Side-Chain Changes in a Minibinder Against a DNA Polymerase V Subunit

Our starting design is a 70-residue minibinder that cannot be placed with confidence on its target, the autoproteolytic subunit of bacterial translesion error-prone DNA polymerase V. Every structure and every shift in binding here is a computed prediction, unchecked by measurement.

Target: MIDTYKILLPLYVSPIQAGFPSPADDYIELELNLNEHLIQNPSATFCVKVKGNSMEGANIHAGDILLVDRSKPATSGKVVVAVLNGEFTVKRLLLTEKGTYLVPEHPAYKPIPISEDSEFQIWGVVTYTIHKH

Starting design: EVDIEEIFLFDEGGRLEESFGYIPGSSKEFIEEQIRYVERILERNKDLSKYAKEFLREFISFLKKFLERQ

Folding the sequences together gives this model.
């Protein structure tokens, strides 16, 4: 049995910065399992690699890896991976009384209205961006 | 511009690490090969989770629709 799921990493936080009273201690060591911390629903999570720049205002850049959770409800304001008219896209979902929009986070791009004639399918909600320096 | 270059699939616990290229302008032959590749993954991995199987089937459907637009 390979158990890469159990890699534990130290995470040091100040009790004051974490909102705890700190009568005697400067730092508290927490154990962090990145898989458990980042992936709440591993059987419903996939990743995508970003191409393009339409979401730069949300700090999503070309080459980034996005964690996408298919089990999370796609509510207004969430960043989603979706198929629109045969193409995958990453946009902010806006649900209004006037309709559904896919909103780029970049001034050069305009919100995209979703009509009844659109081929539109949400593939999941983006939960994290992993940006390599 | 296309916003997504590559899709990675993990099964439950991340044991299945497959990546699938999605590049605009790819030839019909490349996309057909991707379909066969994903179909082979489904055939050879009978113990995939429900979500992984559903994802792969949806991805095959997407690729077939993409071919129809070519």
């Amino acid at each position: 049995m390979i158990d890469t799921y159990k890699i534990l990493l130290p995470l040091y936080v100040s009790p004051i910065q974490a909102g705890f009273p700190s009568p005697a201690d400067d730092y508290i060591e927490l154990e962090l399992n990145l898989n458990e911390h980042l992936i709440q629903n591993p059987s419903a999570t996939f990743c995508v690699k970003v191409k393009g720049n339409s979401m730069e205002g949300a700090n999503i850049h070309a080459g980034d890896i996005l964690l996408v959770d298919r089990s999370k409800p796609a509510t207004s304001g969430k960043v989603v991976v979706a198929v629109l008219n045969g193409e995958f896209t990453v946009k902010r979902l806006l649900l209004t009384e006037k309709g559904t929009y896919l909103v780029p986070e970049h001034p050069a791009y305009k919100p995209i209205p979703i009509s009844e004639d659109s081929e539109f399918q949400i593939w999941g909600v983006v939960t994290y961006t992993i940006h390599k320096h | 511009e296309v916003d997504i270059e590559e899709i990675f699939l993990f099964d439950e616990g991340g044991r299945l690490e497959e990546s699938f290229g999605y590049i605009p302008g790819s030839s019909k032959e490349f996309i057909e090969e991707q379909i066969r590749y994903v179909e082979r993954i489904l055939e050879r991995n009978k113990d995939l989770s429900k979500y992984a199987k559903e994802f792969l089937r949806e991805f095959i459907s997407f690729l077939k629709k993409f071919l129809e637009r070519q």

Each round changes the parent, meaning the best design so far.

1. Is F66K, in the binder's second helix, an upgrade? Yes, a large predicted upgrade, and it becomes the parent. The binder now has a defined pose, with K66 forming a salt bridge to target E87. That charge pairing, impossible for phenylalanine, plausibly helps settle the helix.

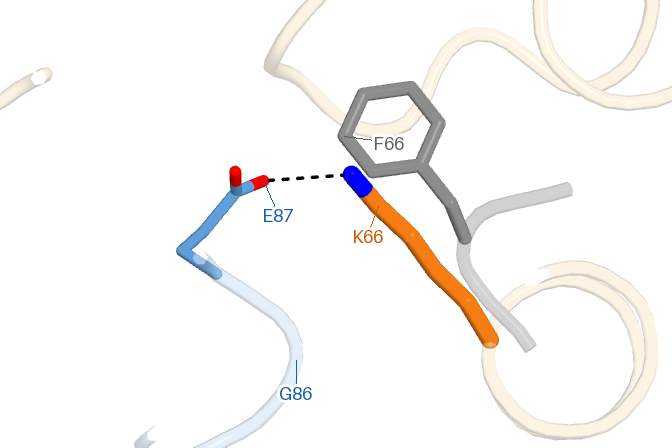
F66K beside target G86 and E87, with the old side chain gray, the new one orange and target residues blue. The close-ups each come from a single predicted structure, whose polar contacts are dashed; the text counts only contacts that most of the models share.

2. If built, would a variant with E5I and G25S beat the parent at binding? Most likely, yes, the prediction says, and both carry forward. On the binder's first strand, I5 gives up glutamate's salt bridge to target K49, keeps the backbone hydrogen bond and adds packing against target V50. In a loop, S25 loses glycine's backbone bond to target E87. Isoleucine suits strands, but neither change can take sole credit.

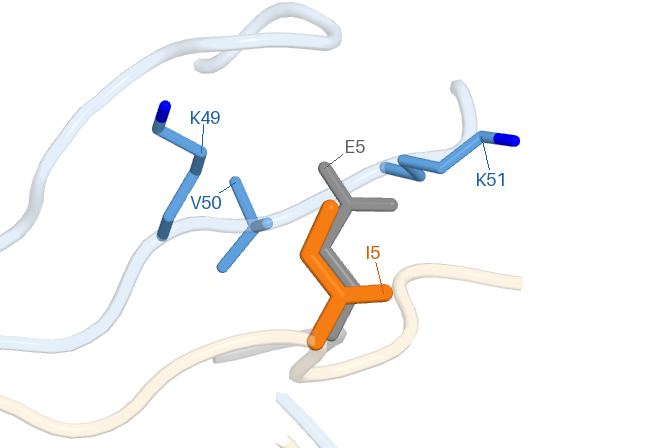
E5I beside target K49, V50 and K51.

3. Do E1L and I5K together raise binding? They don't; they lower predicted binding sharply. At the binder's tip, L1 loses a salt bridge to target K91 and a backbone bond to target N53. K5 stops packing against target V50 and K51, and puts a positive charge beside target K49. Either change could be responsible.

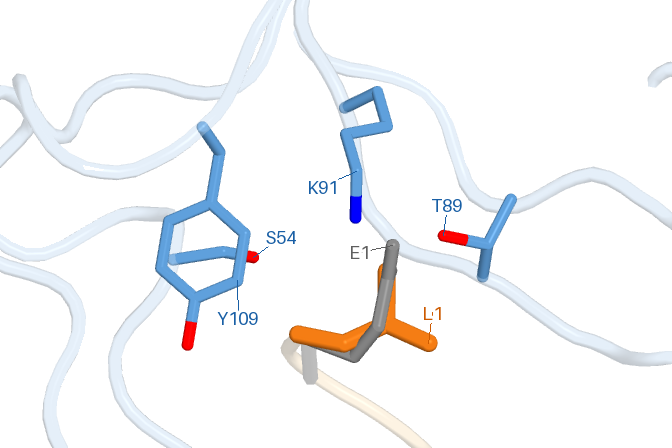
E1L with target S54, T89, K91 and Y109.

4. Would ordering F62A give us a better binder? No, a much worse one is expected. From the second helix, F62 rests against target V83, G86, F88 and W123, whereas alanine only grazes the last two. It seems too small to cover this largely hydrophobic patch.

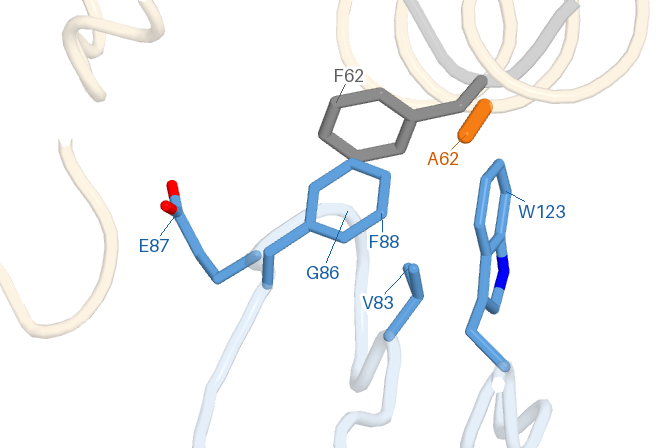
F62A with target V83, G86, E87, F88 and W123.

5. Is V2G, in the opening loop, an upgrade? Yes, a predicted upgrade, and it joins the parent. Valine's packing against target V50, S54, M55 and V90 disappears, as do binder E1's polar contacts. In exchange, binder D3 gains a backbone bond with target F88, plus a hydrogen bond and packing with target T89. Flexible glycine may let the loop settle more favorably.

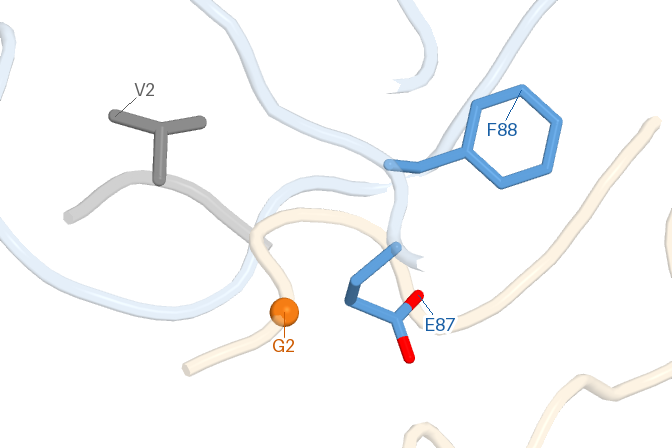
V2G near target E87 and F88, with the old binder laid onto the new pose.

6. Assuming we built I4F, would it outbind the parent? Probably not; it is predicted to fall far short. In the opening loop, I4 lies against target V48 and F88. Phenylalanine instead engages target K51, and binder D3 loses hydrogen bonds to target K51, F88 and T89. The larger ring appears to displace the loop.

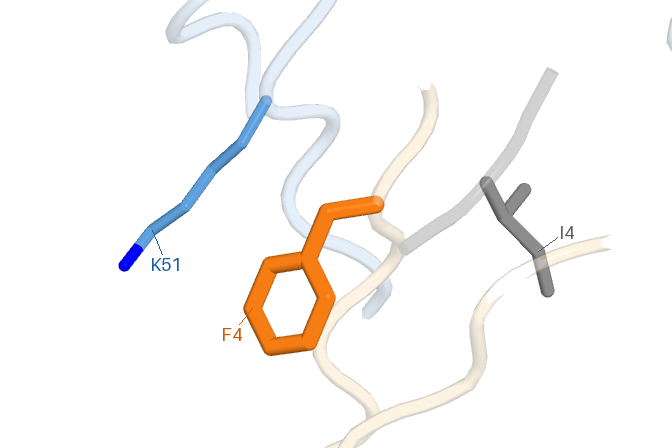
I4F near target K51, with the old binder laid onto the new pose.

7. Does F8M raise binding? It doesn't; computed binding is about flat, so F8 stays. On the first strand, either residue makes a backbone bond with target C47 and packs against target C47, V48 and I65. A flexible hydrophobic chain apparently serves as well as the ring.

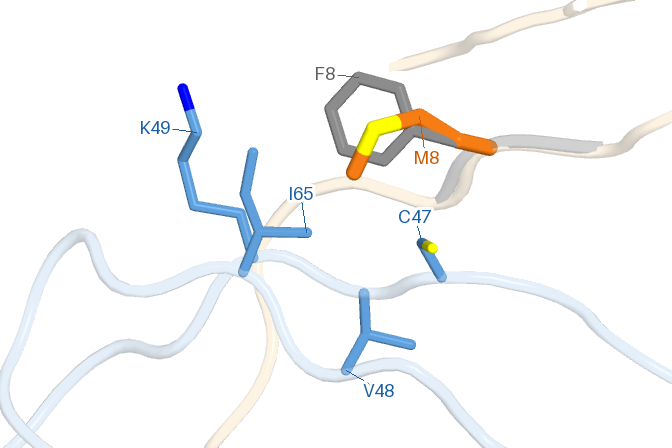
F8M with target C47, V48, K49 and I65.

8. Would ordering F10S with Y22F get us a better binder? No, the prediction is a far worse one. Serine gives up the strand's packing against target F46 and C47. In a loop, F22 still touches target F88 but, lacking the hydroxyl, loses the hydrogen bond to target E87. Binder E6's salt bridge to target K49 also goes. We cannot divide the cost between the changes.

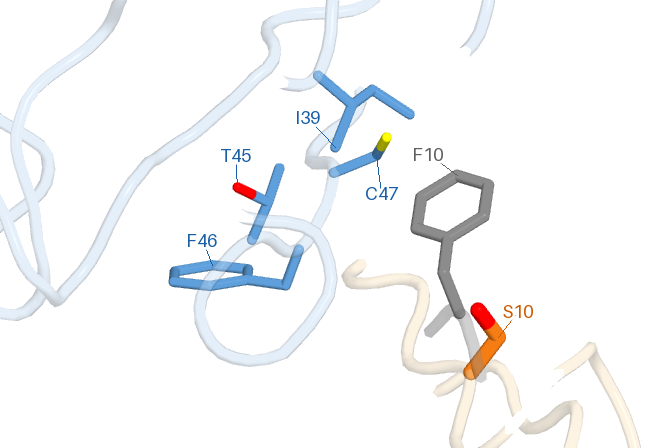
F10S with target I39, T45, F46 and C47.

9. Is D3L with F10W an upgrade? No, a large predicted downgrade. Leucine still packs locally but loses D3's salt bridge to target K91 and hydrogen bonds to target K51, F88, T89 and V90. The bulkier W10 leaves target F46 and C47 for I39. Binder I5 also loses its backbone bond to target K49, suggesting that the strand pairing loosens.

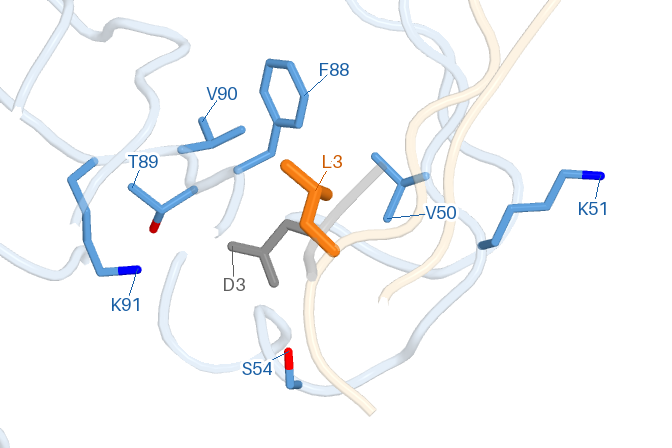
D3L with target V50, K51, F88, T89, V90 and K91.

10. Would a variant built with D11L and F55D beat the parent? Probably not; its modelled binding falls far short, and no reliable pose remains. In the parent, loop residue D11 just brushes target P42, while F55, on the second helix, lies against target F46 and W123. A charge should suit those rings poorly, though D11L may also contribute.

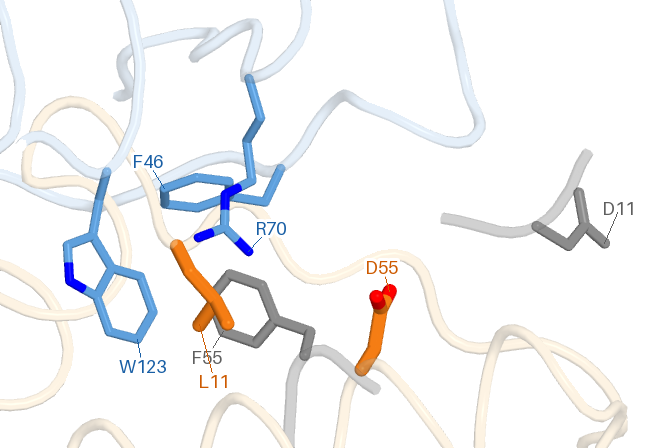
F55D and D11L, with the variant laid onto the earlier pose beside target F46, R70 and W123.

11. Can we say F8Y raises binding? We can't; predicted binding is roughly level, and the parent stands. Tyrosine keeps the backbone bond to target C47 and packing against target C47 and V48, but loses target I65. Binder E6 and P24 pick up packing against target K49 and K51, respectively. The position seems to tolerate several large side chains.

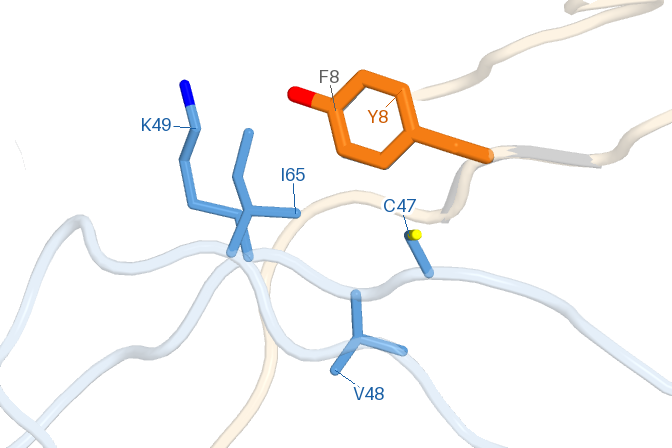
F8Y with target C47, V48, K49 and I65.

12. If we ordered I5Q with F55T, would we have a better binder? No, a much worse one is predicted, and its placement is uncertain. The parent's I5 lies along target K49 and K51, and its F55 against target F46 and W123. Both replacements are more polar, and threonine suits helices poorly, but their effects cannot be separated.

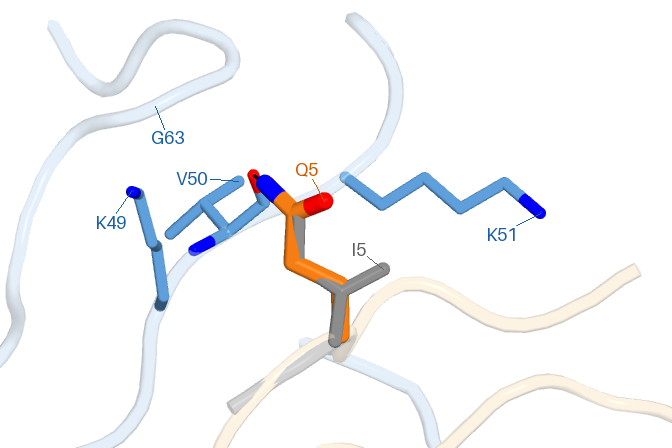
I5Q with target K49, V50, K51 and G63.

13. Is F62N an upgrade? No, a steep predicted downgrade. Asparagine keeps contact with target V83 but loses G86 and F88, and binder Y22 lets go of target E87. Taken with alanine, this suggests that the position needs hydrophobic bulk.

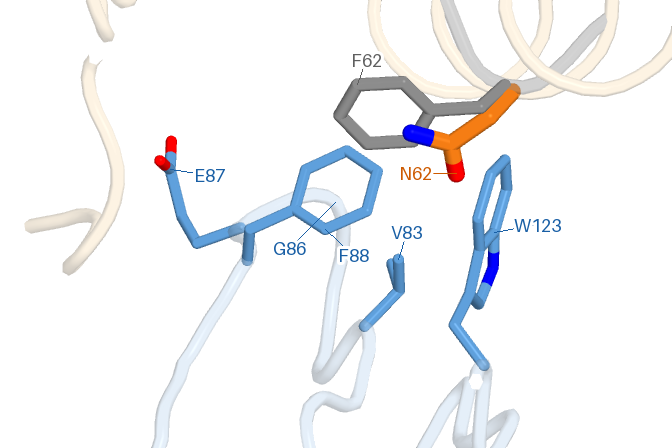
F62N with target V83, G86, E87, F88 and W123.

14. Suppose we built D11V: would it beat the parent? Probably not; it is expected to fall far short. Aspartate hardly reaches target P42 and valine makes no lasting contact, so the local contacts do not explain this. The effect may be indirect: binder E6 loses its salt bridge to target K49, and binder F8 and F10 lose target V48 and F46, respectively, despite new packing elsewhere.

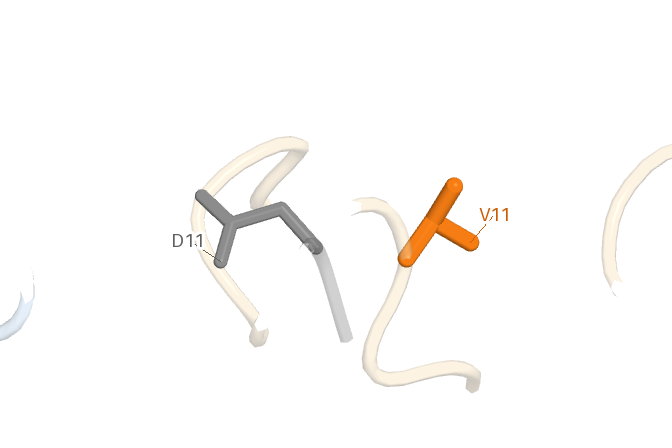
D11V, with no target residue close enough to draw.

15. Does Y51N raise binding? It doesn't; modelled binding is essentially flat, so Y51 stays. Either side chain reaches from the second helix to S43 in a target loop, so the ring apparently adds little against this small polar residue.

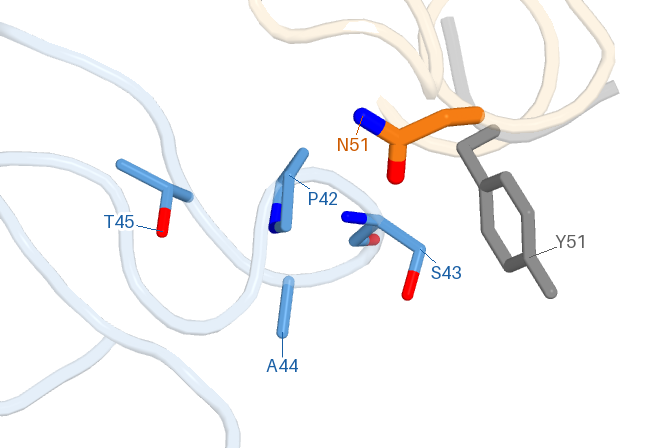
Y51N with target P42, S43, A44 and T45.

16. Would ordering F59I give us a better binder? No, a far worse one by prediction, with no dependable pose. In the parent's second helix, F59 presses against target F88 and W123. Smaller, branched isoleucine probably cannot reproduce that fit between rings.

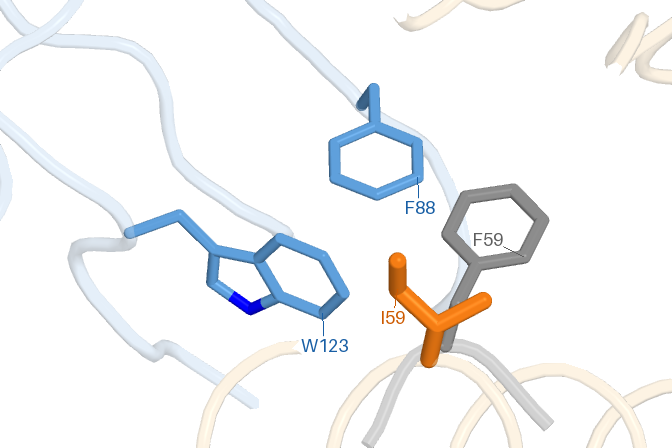
F59I with target F88 and W123.

The best design is therefore the parent from round 5, carrying V2G, E5I, G25S and F66K. It has a confidently modelled interface and is predicted to bind far better than the start.

Final design: EGDIIEIFLFDEGGRLEESFGYIPSSSKEFIEEQIRYVERILERNKDLSKYAKEFLREFISFLKKKLERQ

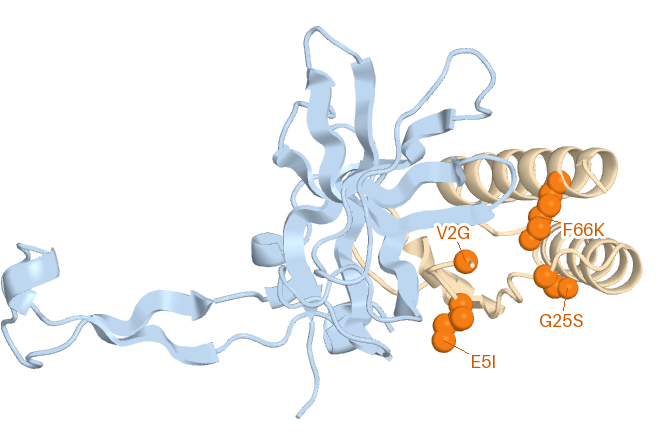
The final complex, with the target pale blue, the binder pale orange and side chains that differ from the start as orange spheres.

So what does this target want? The predictions favor a binder strand paired with target C47 and K49, carrying isoleucine at position 5, a large, mostly nonpolar side chain at 8 and phenylalanine at 10. Ahead of it, they favor glycine at 2, aspartate at 3 for target T89 and K91, and isoleucine at 4. On the second helix, they favor phenylalanines at 55, 59 and 62 over target F46, V83, F88 and W123, and lysine at 66 for target E87, which binder Y22 also engages. The evidence for binder positions 3, 5, 10, 22 and 55 comes from paired changes and is less certain.

Binder positions 8 and 51 allow some latitude. The predictions argue against shrinking the helix's three interface phenylalanines or making them polar, putting a ring at 4, or replacing D11 with a hydrophobic residue, however little it touches the target.